Student: The target is DndE, a DNA sulfur modification protein from Pseudomonadales: MIDRIRLTATAKNQLITLKRKTGLQHYNSFCRHALCLSLANSSEIPPENLNFSGGLEIDWSTISGDTSSVLINLIYTAHKEQVISEEQLKTEITQHIHRGLSYLYNMSADEIIKKLERPLTH

The starting binder is a nanobody: QVQLQESGGGLVQAGGSLRLSCAASGIIFRFIVMAWYRQTPGKQRERIAIIADNGLTLYVDSVKGRFTISRDDAKNTMYLQMNSLIPEDTAVYYCNLLERGNKLYRLFWGRGTQVTVSS

Folding the sequences together gives this model.
């Protein structure tokens, strides 16, 4: 079972900025929509080593809520392999959240609020 | 080894109905997600309906209200009830099943079944 998602100090600062910029209070909602936004981009995420020093951790159950199985299916169908481990899936989730937070961070407050009002499937 | 059998496709007039089935057989732990996809020639495969093991269902807007996904876990079978069909629904329909085993996930795709909606 996927338990906790680790975020870098940069991602933590992006979340702080997103909260201040939009007035929205919940990191889990930013992370959940960031994941979906990254998955909507079919480009592969460049491999890189993330430095988690000075960051934070969020429970996967807090990010995903009752949509965990659906989000896992979305990640898996974007990945061409037939079988993946929970550890590889956790890495994929982490990479997608970080890319998606960068996307949200670069949007205007109005765009971000509109994205967060949409259903996860669009 | 797991095998998928799709059925229920075919030719139907606009306004009509079809019911698709996808039955899985073999050694199966637990399907946490069952989904229907469709693909028209020259386009990428599109996910149209999902049902999770907790009962959550999601649909794309183009089929919402017309299509109903359901599952029968005792038979490891998923269904898609397709009502008020229109020519734009013409596609190959694929079942997609996500299994969670012990610390591993396995994704299964059906071979597809053709649905053709005539005007």
């Amino acid at each position: 079972m996927i338990d906790r998602i680790r975020l870098t100090a940069t991602a933590k600062n992006q979340l702080i900025t997103l909260k201040r910029k939009t007035g929205l209070q919940h990191y889990n909602s930013f992370c959940r929509h960031a994941l979906c936004l990254s998955l909507a981009n079919s480009s592969e995420i460049p491999p890189e080593n993330l430095n988690f020093s000075g960051g934070l951790e969020i429970d996967w159950s807090t990010i995903s809520g009752d949509t965990s199985s659906v989000l896992i299916n979305l990640i898996y169908t974007a990945h061409k392999e037939q079988v993946i481990s929970e550890e590889q899936l956790k890495t994929e989730i982490t990479q997608h959240i970080h890319r998606g937070l960068s996307y949200l961070y670069n949007m205007s407050a109005d765009e971000i609020i509109k994205k967060l009002e949409r259903p996860l499937t669009h | 080894q797991v095998q998928l059998q799709e059925s229920g496709g075919g030719l139907v007039q606009a306004g009509g109905s079809l019911r698709l089935s996808c039955a899985a057989s073999g050694i199966i732990f637990r399907f946490i997600v069952m989904a229907w996809y469709r693909q028209t020639p020259g386009k990428q495969r599109e996910r149209i309906a999902i049902i999770a093991d907790n009962g959550l269902t999601l649909y794309v807007d183009s089929v919402k209200g017309r299509f109903t996904i359901s599952r029968d876990d005792a038979k490891n079978t998923m269904y898609l009830q397709m009502n008020s069909l229109i020519p734009e629904d013409t596609a190959v329909y694929y079942c997609n099943l996500l299994e969670r085993g012990n610390k591993l996930y396995r994704l299964f795709w059906g071979r597809g079944t053709q649905v053709t909606v005539s005007s």

How does it sit?

Tutor: Numbering each chain sequentially, the binder's CDR1 and CDR2 lie along target residues D66 to N73, mostly helix. CDR3 covers the target's I72, Y76 and T77, and its backbone hydrogen-bonds to the target's backbone at Q82, I84 and E86. All structures and binding changes here are computed, with no confirming measurement.

Student: What does F31L do? The binder's F31, in CDR1, has no steady target contact.

Tutor: It ranks higher than the start and becomes the running best. L31 has no steady contact either, so contacts don't explain the gain.

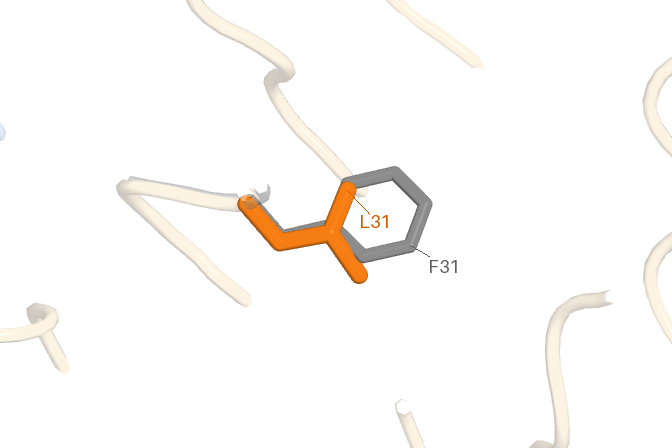
F31L, with no target residue near enough to draw; close-ups show the old side chain gray, the new one orange and target residues blue. Only one of the repeated predictions is pictured each time, with dashes for its possible hydrogen bonds; some don't hold up in repeat predictions, and the text doesn't count them.

Student: And R106G, in CDR3, where arginine rests against the target's V83?

Tutor: The mutant ranks far lower and cannot be placed on the target reliably. Glycine may loosen the stretch that pairs with the target's backbone.

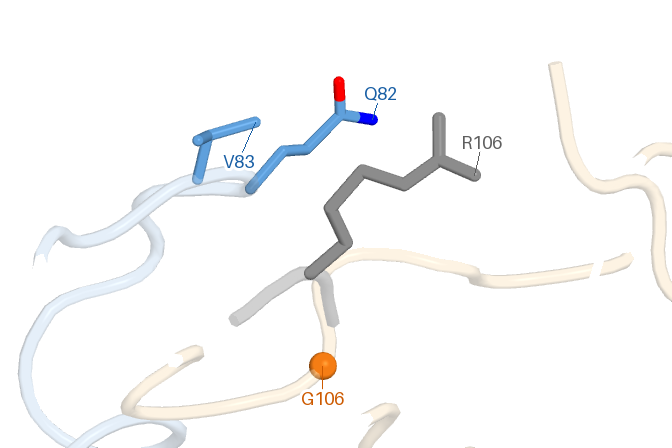
R106G laid onto the earlier design's pose, with target residues Q82 and V83.

Student: What about V33P with L107F? V33 in CDR1 touches the target's S69 and N73, while L107 in CDR3 meets its Y76, T77 and Q82.

Tutor: Together they underperform badly in silico, with no dependable binding position. Proline could distort the backbone or phenylalanine could crowd the helix, but their effects can't be separated.

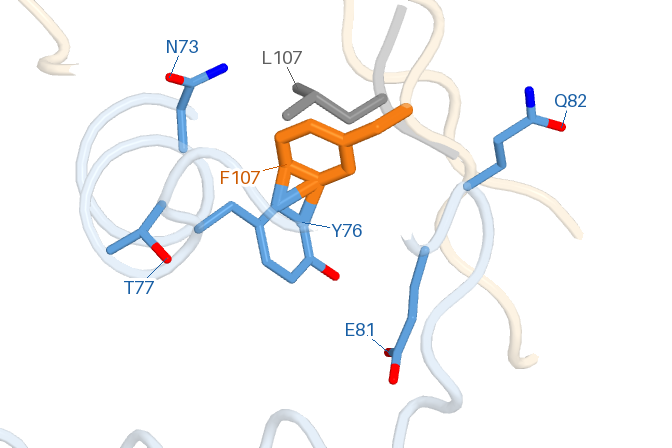
L107F with target residues N73, Y76, T77, E81 and Q82.

Student: Suppose that same leucine alone changes, as L107A?

Tutor: Predicted affinity is about the same, so the running best stays. A107 loses the target's T77 but keeps its Y76 and the backbone bond to its Q82, suggesting that leucine's bulk is dispensable.

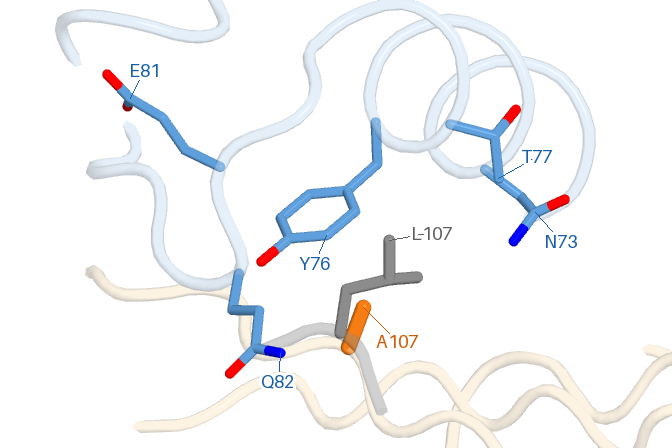
L107A with target residues N73, Y76, T77, E81 and Q82.

Student: In the running best, I50 in CDR2 lies against the target's V70 and N73. How does I50V fare?

Tutor: It ranks about level and isn't kept. Valine still reaches the target's V70 but not its N73, a contact that seems to matter little here.

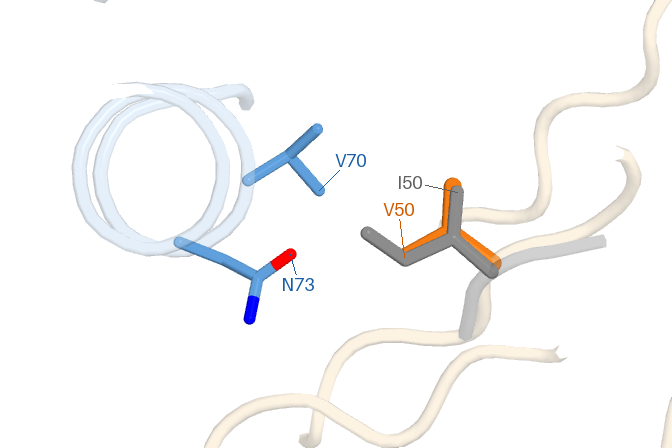
I50V beside target residues V70 and N73.

Student: What if V33A accompanies L107A, shortening the side chains on the target's S69 and N73 and on its Y76 and T77?

Tutor: That pair outperforms the running best in silico, and both mutations carry forward. A33 touches the target's N73, and A107 behaves as before. The binder's I50, D53 and L58 gain contacts with the target's L74, S69 and V70 respectively, though the binder's N96 loses its hydrogen bond. Since L107A alone is neutral, V33A probably helps, by itself or in combination, perhaps by letting CDR2 settle against the helix.

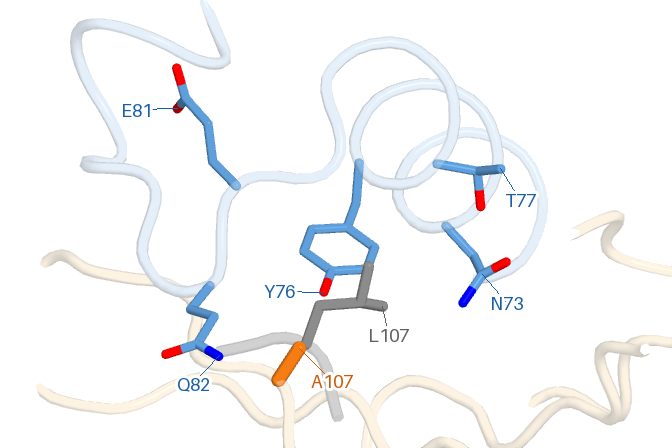
L107A in the double mutant, with target residues N73, Y76, T77, E81 and Q82.

Student: I32 in CDR1 now touches the target's S69 and hydrogen-bonds to it through the backbone. What of I32G?

Tutor: Predicted affinity is far lower. G32 has no lasting target contact, and glycine's flexibility may unsettle the loop as well.

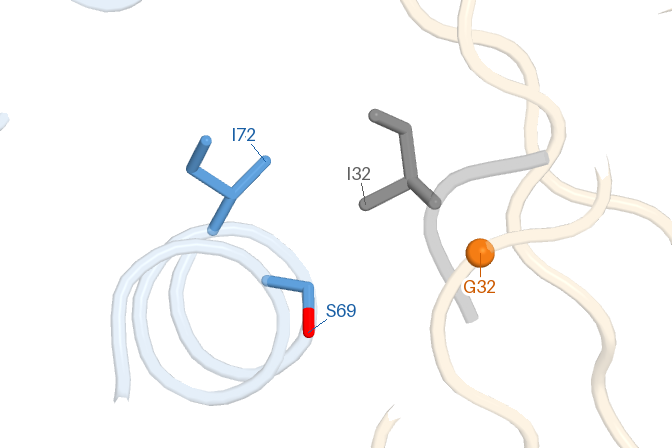
I32G near target residues S69 and I72.

Student: And N54E? That CDR2 asparagine hydrogen-bonds to the backbone of the target's D66.

Tutor: It is computed to be strongly unfavorable. Glutamate only grazes the target's D66, and the binder's R100 loses a salt bridge to the target's E86. The site may need asparagine's particular shape and hydrogen-bonding geometry.

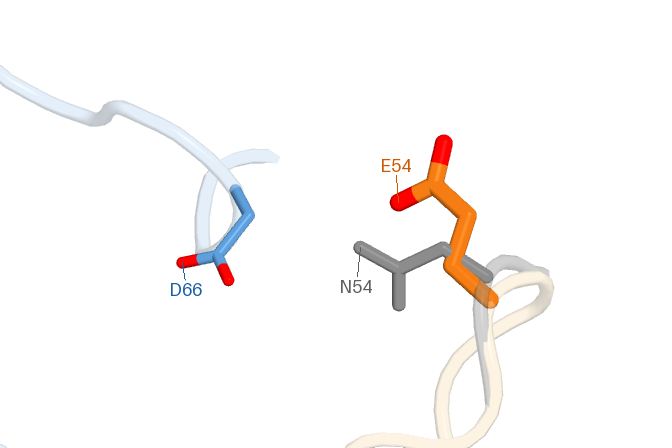
N54E beside target residue D66.

Student: L98 in CDR3 sits against the target's I72, N73 and Y76. What happens with L98A?

Tutor: This mutant ranks far lower. Alanine scarcely reaches the target's N73, probably leaving a gap where leucine covers a largely hydrophobic patch.

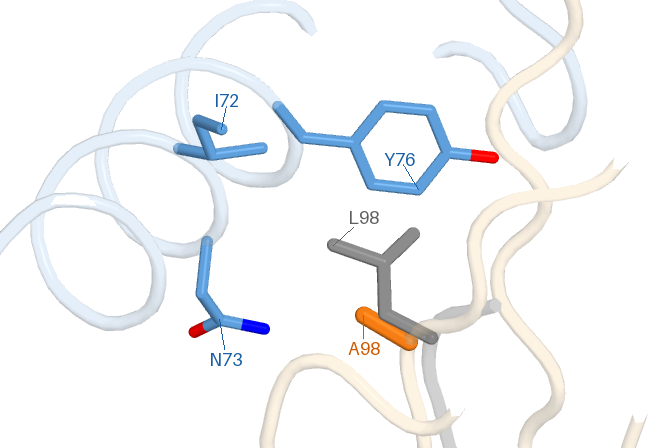
L98A with target residues I72, N73 and Y76.

Student: How about K103F, where CDR3 pairs backbone to backbone with the target's E86?

Tutor: In silico, it underperforms by a wide margin. The backbone bond survives, so the contacts give no clear explanation. Lysine may simply suit the acidic neighborhood better than an aromatic ring does.

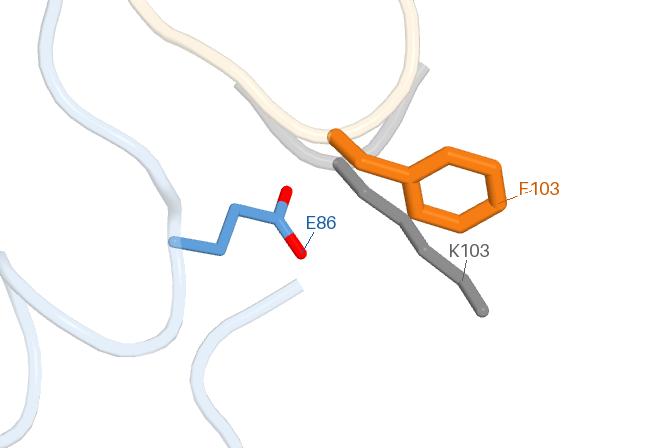
K103F beside target residue E86.

Student: A35 in CDR1 just brushes the target's N73. What does A35T do?

Tutor: Predicted affinity is higher, making this the running best. Threonine hydrogen-bonds to the target's N73, likely supplying a polar partner that the binder's N96 no longer provides.

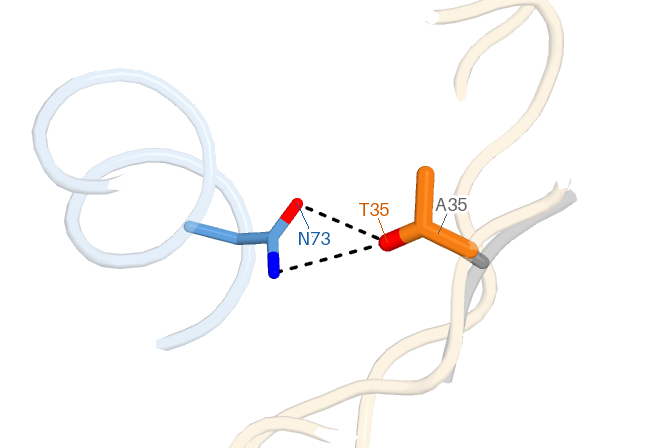
A35T beside target residue N73.

Student: And A52V, in CDR2, where alanine lightly touches the target's S69 and V70?

Tutor: It ranks lower. Valine sits more fully against both, but the binder's T35 loses its hydrogen bond, and its R47 and I50 come off the target's L74. The added bulk may shift the binder along the helix.

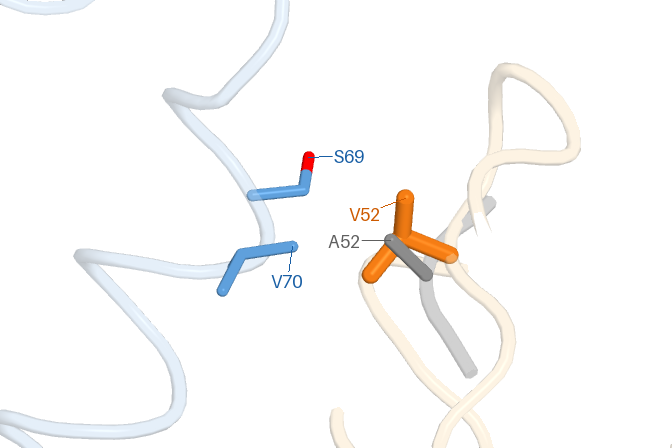
A52V with target residues S69 and V70.

Student: Back at the binder's I32, on the target's S69, what about I32H?

Tutor: That is computed to be unfavorable. Histidine makes no steady contact, and the binder's D53 loses its hydrogen bond to the target's S69. The ring probably fits poorly there.

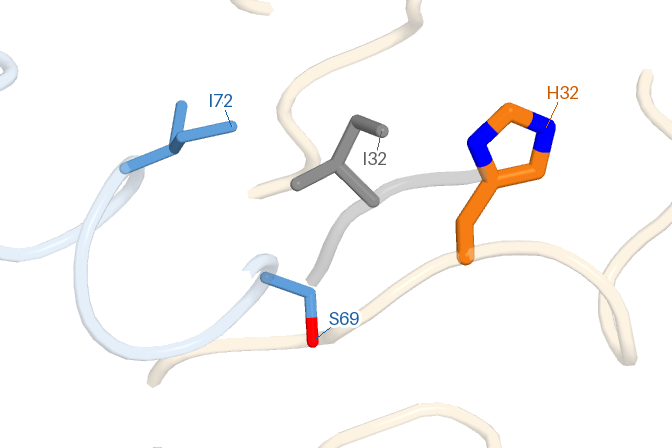
I32H near target residues S69 and I72.

Student: And I32S, replacing the same isoleucine?

Tutor: The ranking is essentially unchanged, and I32 stays. Serine keeps a faint touch on the target's S69, so hydrophobic bulk seems unnecessary, provided the residue is neither as flexible as glycine nor as awkward as histidine.

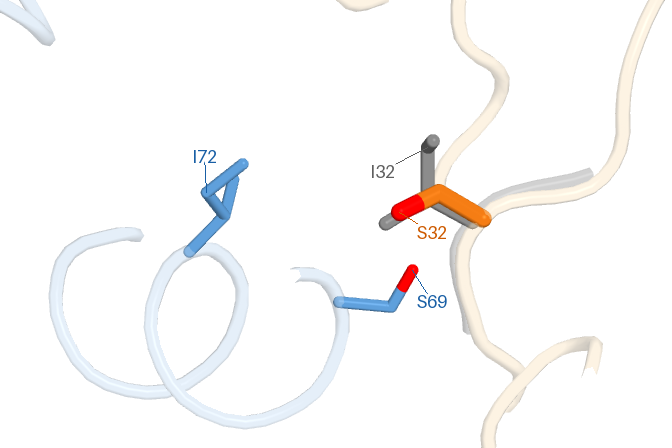
I32S near target residues S69 and I72.

Student: L56 in CDR2 leans on the target's D66 and T67. How does L56V compare?

Tutor: Predicted affinity hardly moves, so L56 remains. Valine keeps the target's D66 and trades its T67 for its V70, apparently an even exchange.

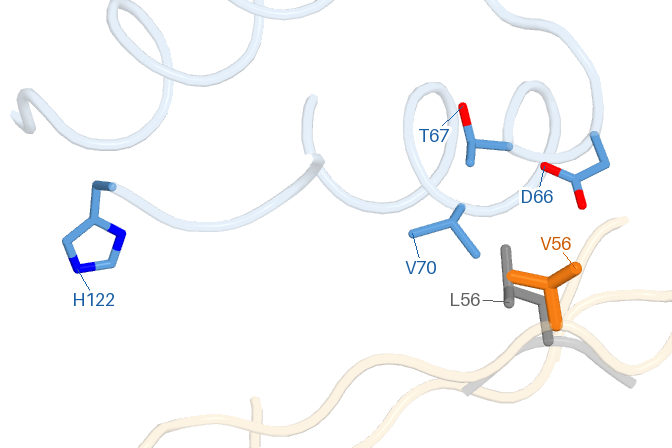
L56V with target residues D66, T67, V70 and H122.

Student: What about N54S, at the asparagine bonded to the backbone of the target's D66?

Tutor: It ranks far lower. Serine keeps that bond, while the binder's I50 and L58 lose the target's L74. A hydrogen bond alone seems insufficient, and asparagine's reach may be what positions CDR2.

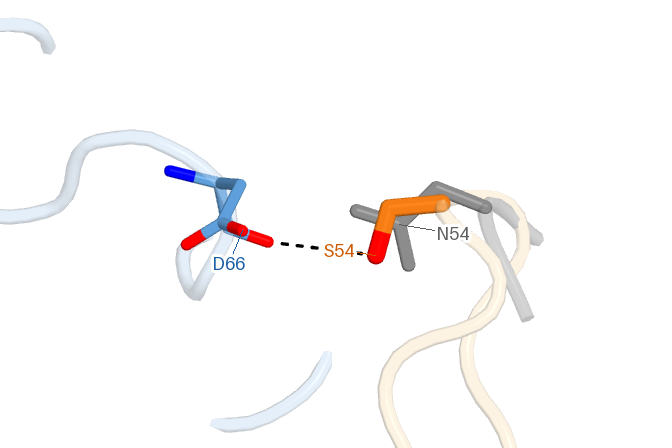
N54S beside target residue D66.

Student: Which design is best overall?

Tutor: The one carrying F31L, V33A, A35T and L107A, which ranks far higher than the start and has a confidently predicted interface: QVQLQESGGGLVQAGGSLRLSCAASGIIFRLIAMTWYRQTPGKQRERIAIIADNGLTLYVDSVKGRFTISRDDAKNTMYLQMNSLIPEDTAVYYCNLLERGNKLYRAFWGRGTQVTVSS

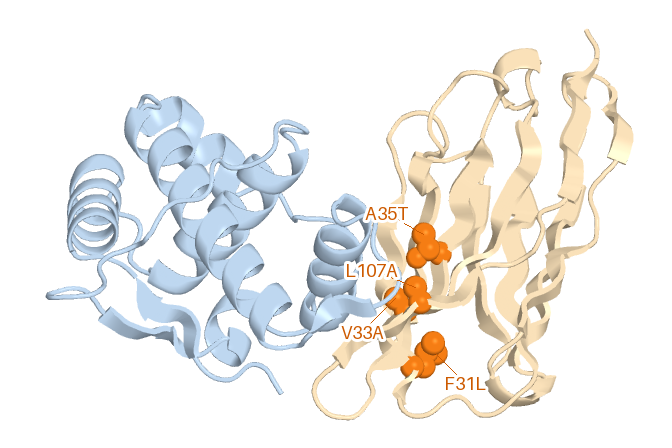
The final complex, with the target pale blue, the binder pale orange and side chains that differ from the start as orange spheres.

Student: So what does this target want from a binder?

Tutor: The predictions favor a close fit around the target's N73, with a small alanine at binder position 33, a hydrogen-bonding threonine at 35, and a leucine at 98 that also covers the target's Y76. They favor asparagine at binder position 54, facing the backbone of the target's D66. In the final model, the binder's hydrophobic I50 and L58 cover the target's L74, while the binder's D53 and Y37 hydrogen-bond to the target's S69 and T77 respectively.

Binder positions 103, 105 and 107 pair with the target's backbone at E86, I84 and Q82. Along that stretch of the binder, the predictions favor keeping K103 and R106, while alanine suffices at 107. They also prefer leucine to phenylalanine at 31, and tolerate serine at 32 and valine at 50 or 56.

They disfavor glycine at 32 or 106, histidine at 32, valine at 52, glutamate or serine at 54, alanine at 98, phenylalanine at 103, and V33P combined with L107F.